Interviewer: What surface does this minibinder cover on its target, a VOC domain-containing protein from Gammaproteobacteria?

Designer: A patch of strands with neighbouring loops and a little helix, offering both hydrophobic and acidic side chains. All structures and binding outcomes here are computed predictions, not measurements.

Interviewer: The target sequence is: MKLAAIRIPCQNLKDAQAFYVDKLGLNPAFGSPSEGFVGMQLQNVQLILEPQEQGEFECGRYLGFSLAVEDINTFYSEACARGVLFSNKPEKQSWGGIMTHMYDNSGNIFSVIEV

The 74-residue starting binder is: SAKDYPPDSPAGKRAQFLDDLPAFFRNQRILRNVQAAFRRDGPEGHPILIPVAQGRLERLDARLEREAREVAAQ

Predicted complex (target, then binder):
């Protein structure tokens, strides 16, 4: 069993595609904003951008996944330079990991950890 | 928009129905686009969106039917 895909609600698919592809550097795989869905490949998992739906699939929430990066301080600094918002600088946690939280352009939130 | 009215008011119920109609047609269009992409490009990624869009349409349809009955009861 493996994680195949994560669906992400978006306020605007064209702007969300620009965030995930242009700012984060994810690889586009299928779909388009005009088709109403945008698929991206993150190594072994697909991230699928979809329009938000009131009462069913709304933006502005924790997405419940973590992105693992090798050099979190460099990742953080470069992403900030591109205008990506974070909750704070990467900080060591009580469990020993180094973590921060990223906001996407729709106000969704997910964690970023160093591996 | 339904946000402009008390939710249980007659105007609020009519506004909620009118707000939900565009969402139904948007999702109907998305389902057609997902199915067309599946036929054109093959199954990678697209098959998981077909049941998602179908399920959303079923729930929106049921919601619109309830809202229409509530408006008609006024």
């Amino acid at each position: 069993m493996k994680l195949a895909a994560i669906r992400i609600p978006c306020q605007n698919l064209k702007d969300a595609q620009a965030f995930y592809v242009d700012k984060l550097g994810l690889n586009p795989a299928f779909g388009s904003p005009s088709e109403g869905f945008v698929g991206m490949q993150l190594q072994n998992v697909q991230l699928i951008l979809e329009p938000q739906e009131q009462g069913e699939f709304e933006c502005g929430r924790y997405l419940g996944f973590s992105l693992a990066v090798e050099d979190i301080n460099t990742f953080y600094s470069e992403a900030c330079a591109r205008g990506v918002l974070f909750s704070n600088k990467p900080e060591k946690q009580s469990w020993g990991g180094i973590m921060t939280h990223m906001y996407d352009n729709s106000g969704n939130i997910f964690s970023v950890i160093e591996v | 928009s339904a946000k402009d009215y008390p939710p249980d008011s007659p105007a609020g119920k009519r506004a909620q129905f009118l707000d939900d109609l565009p969402a139904f047609f948007r999702n109907q269009r998305i389902l057609r686009n997902v199915q067309a992409a599946f036929r054109r490009d093959g199954p990678e990624g697209h098959p998981i969106l077909i049941p998602v869009a179908q399920g959303r349409l079923e729930r929106l349809d049921a919601r619109l039917e309830r809202e229409a009955r509530e408006v008609a009861a006024q």

Each variant edits the parent, the best binder so far. What is the net effect of p.His46Phe with p.Ile48Trp?

Designer: A large loss in predicted binding. In the parent's second helix, His46 rests against target Phe30 and Phe37, and Ile48 against the target's own Ile48. The variant cannot be placed reliably. The bigger rings may crowd this patch, but neither edit can be blamed alone.

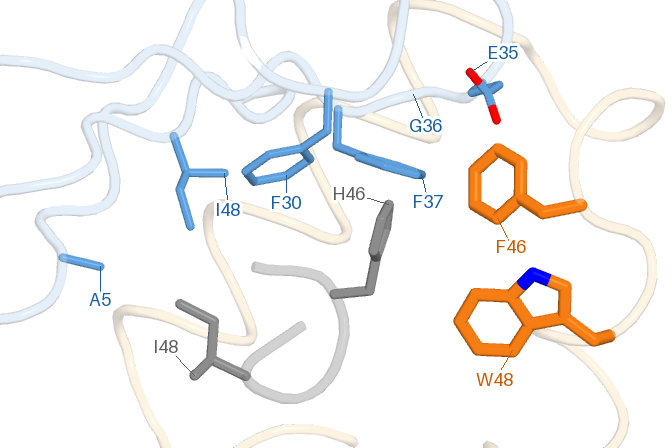
Edits p.His46Phe and p.Ile48Trp on the parent's pose near target Phe30, Phe37 and Ile48, with old side chains gray, new ones orange and target residues blue. Here and below, any dashes link polar atoms that lie close in one sampled model; the discussion ignores those that don't recur across predictions.

Interviewer: Does the binder attach better after p.Arg59Gln?

Designer: No, it is predicted to attach far less well. Second-helix Arg59 forms a salt bridge with target Glu56. Neutral glutamine cannot, and no dependable pose emerges, suggesting the charge matters.

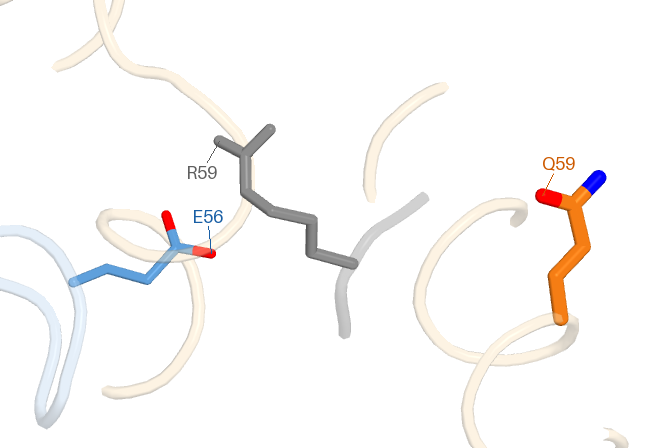
Edit p.Arg59Gln on the parent's pose, with target Glu56.

Interviewer: Any binding penalty from p.Ala53Tyr?

Designer: None; it's a predicted bonus, and this becomes the parent. Second-helix Ala53 has no lasting contact, whereas tyrosine lies against target Glu50 and hydrogen-bonds to it, so its reach and hydroxyl probably help. Binder His46 also gains a hydrogen bond to target Gln46, while binder Arg59 loses its packing against target Glu56 but keeps the salt bridge.

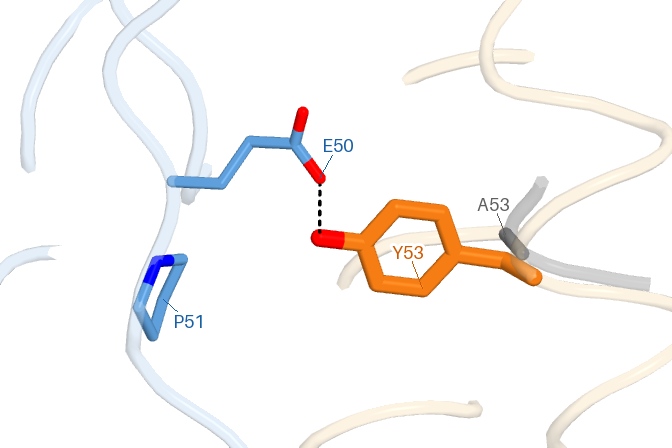
Edit p.Ala53Tyr, with target Glu50 and Pro51.

Interviewer: What is the net effect of p.Leu60Lys?

Designer: A large predicted loss, with no reliable placement. Second-helix Leu60 only grazes target Glu53, so its contacts don't explain this.

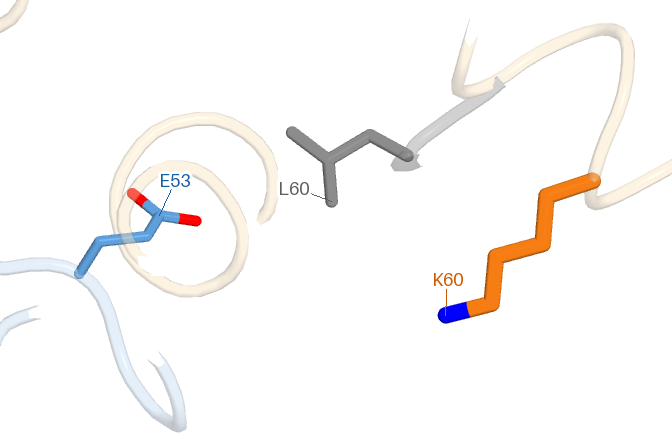
Edit p.Leu60Lys on the parent's pose, with target Glu53.

Interviewer: Is attachment better after p.Arg40Tyr?

Designer: No, modelled attachment is much worse. First-helix Arg40 forms a salt bridge with target Glu35. Tyrosine lacks the charge, which may be why the variant finds no convincing position.

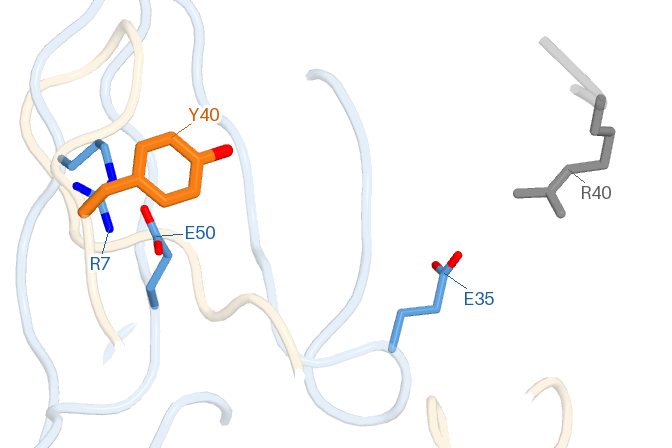
Edit p.Arg40Tyr on the parent's pose, with target Arg7, Glu35 and Glu50.

Interviewer: Any penalty from p.Arg26His with p.Glu44Met?

Designer: None predicted, and no bonus either, so the parent stays. First-helix position 26 trades a salt bridge with target Glu53 for packing against target Pro51. Second-helix position 44 goes from brushing target Phe30 to brushing target Gln46. The new packing may offset the lost bridge.

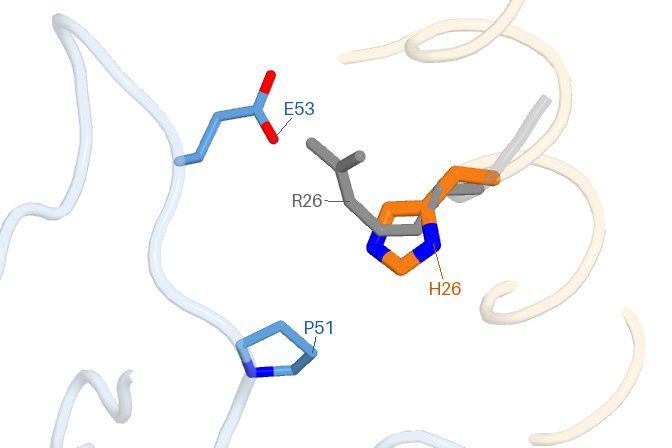
Edit p.Arg26His, with target Pro51 and Glu53.

Interviewer: What is the net result of p.Ile30Trp with p.His46Tyr?

Designer: A large loss in computed binding. First-helix Ile30 fits against target Gly36 and Pro51, while binder His46 touches target Phe30 and Ile48 and hydrogen-bonds to Gln46. With both enlarged, the pose is uncertain, perhaps through crowding at either site.

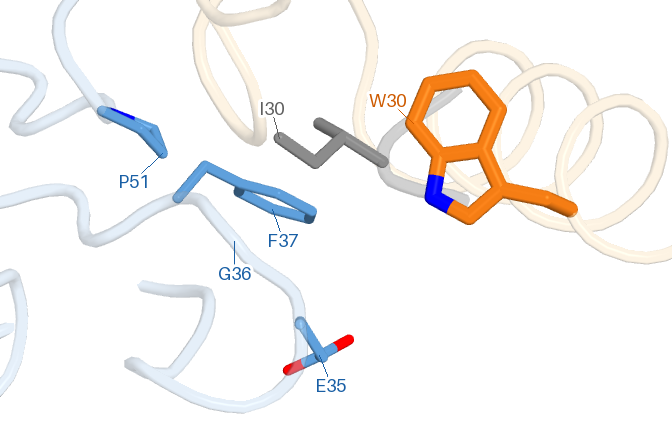
Edit p.Ile30Trp on the parent's pose, with target Gly36, Phe37 and Pro51.

Interviewer: Does it attach better with p.Glu44Asp and p.Val52Phe?

Designer: No, it is expected to attach less well. Binder position 44 loses its faint touch on target Phe30, while second-helix position 52 still leans on target Arg7. Binder Phe38 picks up target Phe30, but binder Arg40 loses its bridge to target Glu35, and the two Ile48 residues lose their packing. The edits may shift the binder's seating.

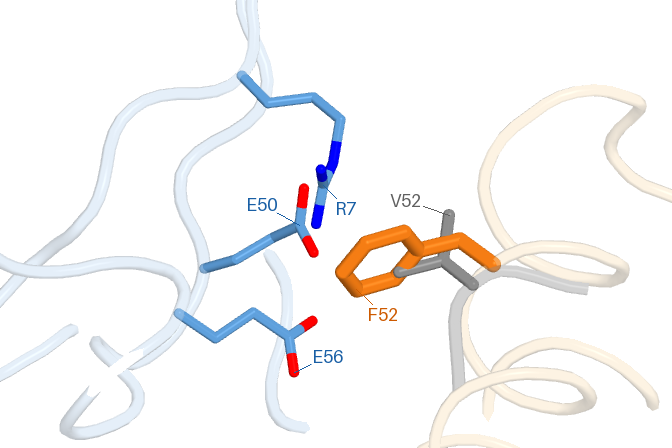
Edit p.Val52Phe, with target Arg7, Glu50 and Glu56.

Interviewer: Any penalty from p.His46Ile?

Designer: Yes, a heavy predicted penalty, with no trustworthy pose. Isoleucine cannot make histidine's hydrogen bond to target Gln46, and its branched shape may suit target Phe30 less than a flat ring does.

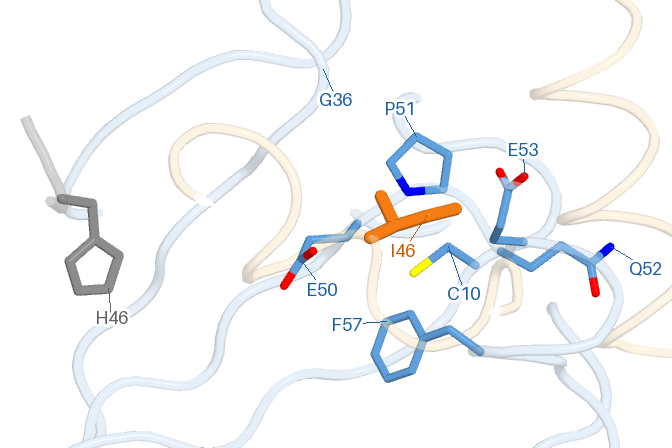
Edit p.His46Ile on the parent's pose, with target Glu50, Pro51 and Glu53.

Interviewer: What is the net effect of p.Arg56Val?

Designer: A large predicted loss. Second-helix Arg56, though close to the target's positive Arg7, lies along target Glu53 and forms a salt bridge with Glu56. Valine has neither the reach nor the charge, which plausibly explains its uncertain placement.

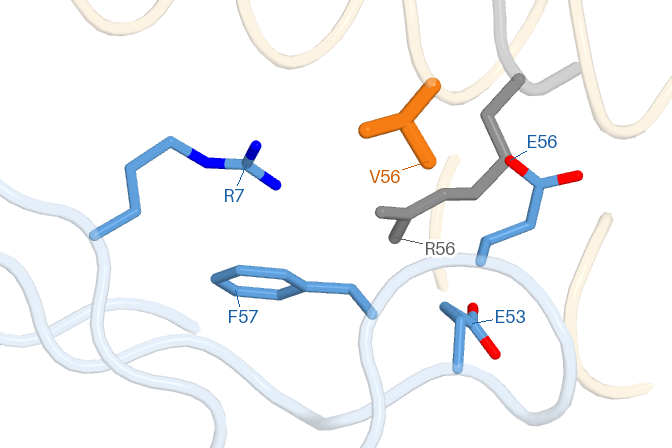
Edit p.Arg56Val, with target Arg7, Glu53 and Glu56.

Interviewer: Do p.Asn33Thr and p.His46Asn improve attachment?

Designer: No, predicted attachment is weaker. At first-helix position 33, threonine keeps asparagine's packing against target Glu35 and the hydrogen bond to its backbone. Binder Asn46 retains target Phe30 but loses Ile48 and Gln46. That points toward position 46, without isolating it.

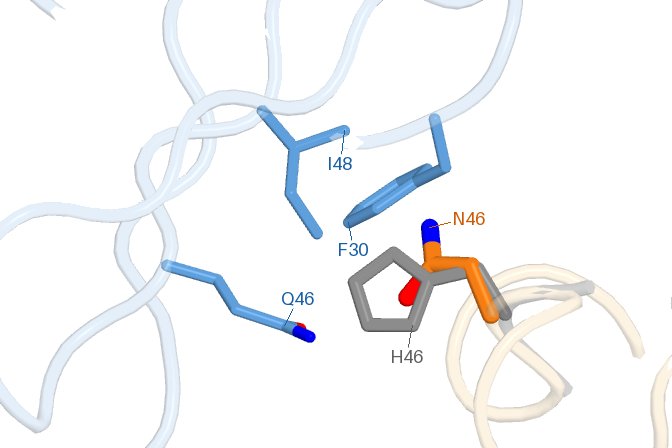
Edit p.His46Asn, with target Phe30, Gln46 and Ile48.

Interviewer: Any penalty from p.Asn33Tyr?

Designer: Yes, a severe one in the prediction. Binder Asn33 hydrogen-bonds to the backbone of target Glu35, and the variant has no dependable pose. Tyrosine may be too bulky for such a close approach.

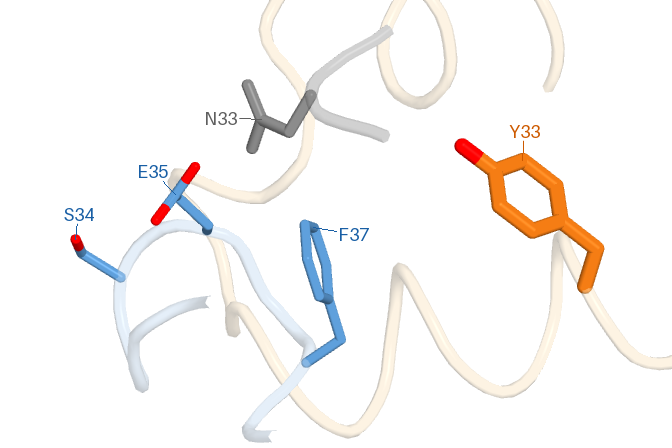
Edit p.Asn33Tyr on the parent's pose, with target Ser34, Glu35 and Phe37.

Interviewer: What do p.Asn27Asp and p.Asn33Arg do on balance?

Designer: They sharply reduce predicted binding, leaving the placement unresolved. First-helix Asn27 hydrogen-bonds to target Glu53, which could repel aspartate, and arginine may be too long for binder Asn33's backbone contact. Either could be responsible.

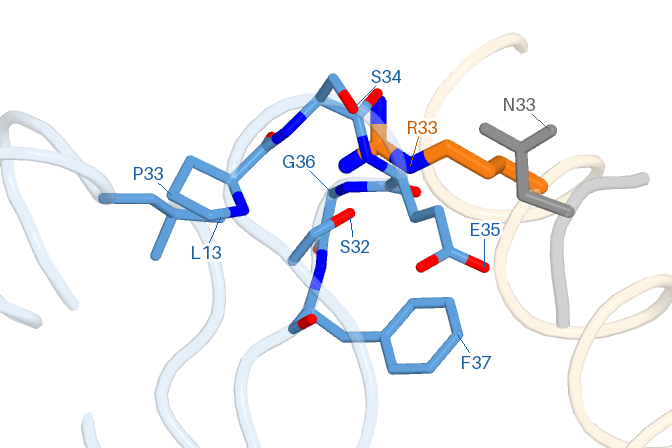
Edit p.Asn33Arg on the parent's pose, with target Ser34, Glu35 and Gly36.

Interviewer: Does it attach better after p.Pro43Glu with p.Pro47Arg?

Designer: Yes, it is predicted to attach better, and both edits join Tyr53 in the parent. Neither proline has a lasting contact. Glu43, in the binder's loop, now meets target Phe30 and hydrogen-bonds to Gln46, while second-helix Arg47 holds nothing steadily.

Target Gln46 also bonds to the backbone of binder Gly45 instead of to binder His46. Binder His46 and Arg56 gain packing against target Phe37 and Glu56 respectively, though the two Ile48 residues lose theirs. Removing the prolines may let the loop resettle, so the credit cannot be divided.

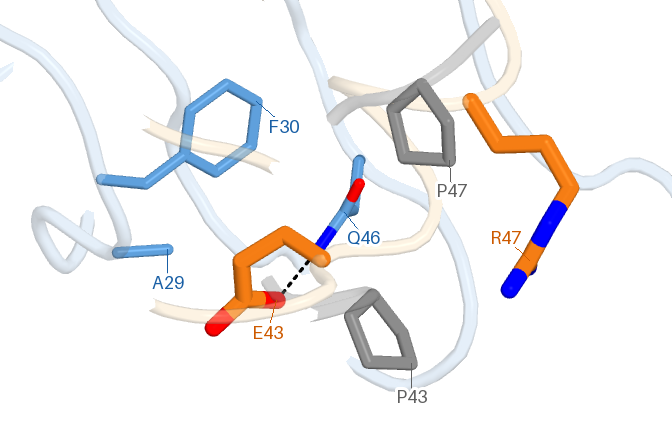
Edits p.Pro43Glu and p.Pro47Arg, with target Ala29, Phe30 and Gln46.

Interviewer: Any penalty from p.Gln54Arg?

Designer: Neither penalty nor bonus is predicted, so the parent stands. This second-helix position has no steady contact with either side chain.

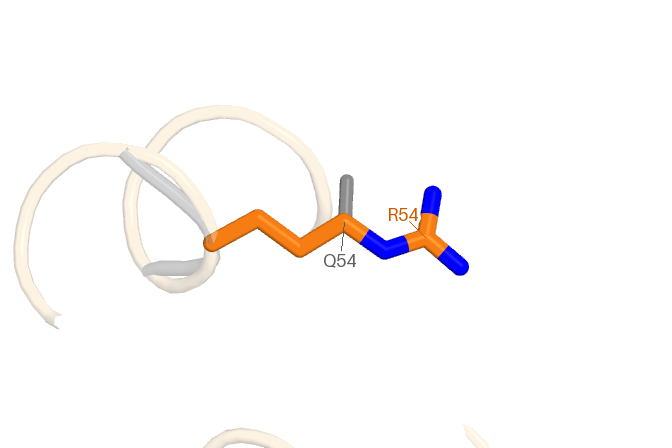
Edit p.Gln54Arg, with no target residue near enough to draw.

Interviewer: What is the net effect of p.Arg32Lys?

Designer: Essentially none on predicted binding, and it isn't kept. This first-helix position stays positive and doesn't engage the target before or after.

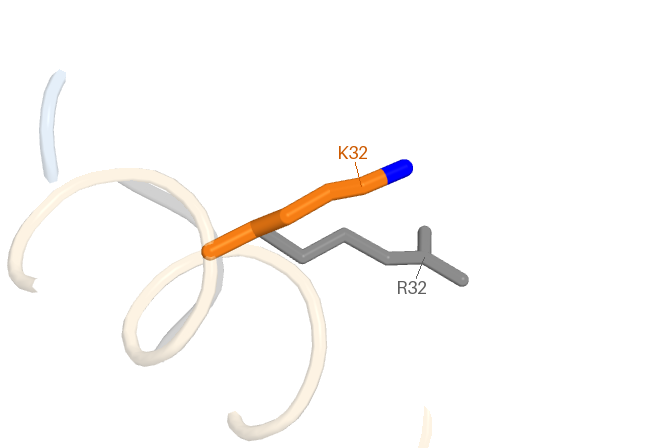
Edit p.Arg32Lys, with no target residue close enough to show.

Interviewer: Is attachment better with p.Val52Lys and p.Arg59His?

Designer: No, modelled attachment is worse. Binder Lys52 still touches target Arg7 but brings a like charge beside it, and binder His59 loses the bridge to target Glu56. Both changes could contribute.

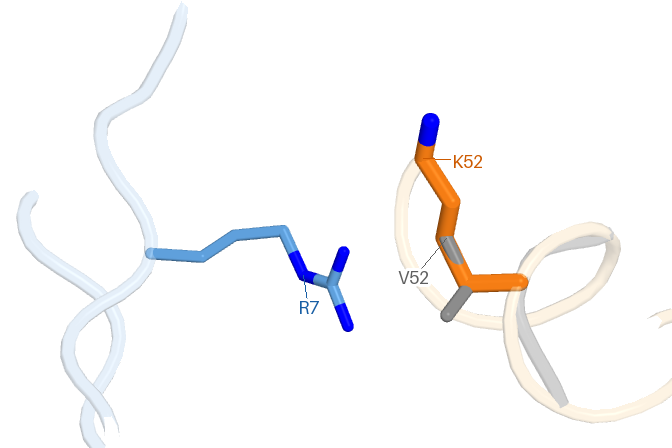
Edit p.Val52Lys, with target Arg7.

Interviewer: Any penalty from p.Ile48Val with p.Arg56His?

Designer: Yes, a predicted penalty. Binder position 48 goes from skimming target Ala4 and Ala5 to resting on Ala5. Binder His56 keeps its packing against target Glu53 and Glu56, but the salt bridge to Glu56 becomes a hydrogen bond. That may cost more than easing repulsion from target Arg7 returns.

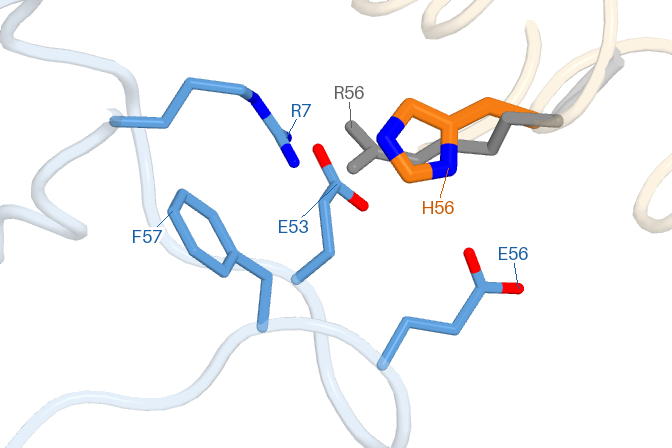
Edit p.Arg56His, with target Arg7, Glu53 and Glu56.

Interviewer: Which design is best overall?

Designer: The one carrying p.Ala53Tyr, p.Pro43Glu and p.Pro47Arg. Its predicted binding is far better than the starting binder's, and its interface is modelled with confidence.

Its sequence is: SAKDYPPDSPAGKRAQFLDDLPAFFRNQRILRNVQAAFRRDGEEGHRILIPVYQGRLERLDARLEREAREVAAQ

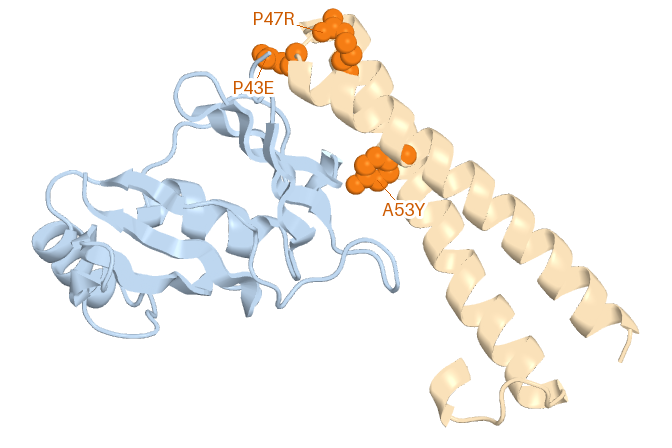
The whole final complex, target pale blue and binder pale orange, with side chains that differ from the start as orange spheres.

Interviewer: What does this target want from a binder?

Designer: The predictions favor partners for its glutamates: binder Arg40 for target Glu35, binder Arg56 and Arg59 for target Glu56, and the hydrogen-bonding ring of binder Tyr53 for target Glu50. They also favor small, neutral polar side chains at binder positions 27 and 33, facing target Glu53 and the Glu35 backbone.

Over the hydrophobic patch, they favor moderate size: binder Ile30 against target Gly36 and Pro51, and binder His46 against target Phe30 and Phe37. Binder Leu49 covers target Phe37 and Ile48, though no variant tests it. Around the binder's loop, they prefer Glu43 and Arg47 together over the prolines.

They disfavor removing those three bridging arginines, replacing binder His46, or placing tyrosine at binder position 33 or lysine at 60. Paired edits suggest, less firmly, avoiding large aromatics at binder positions 30, 48 and 52, an acid at 27, and a positive charge at 52 beside target Arg7.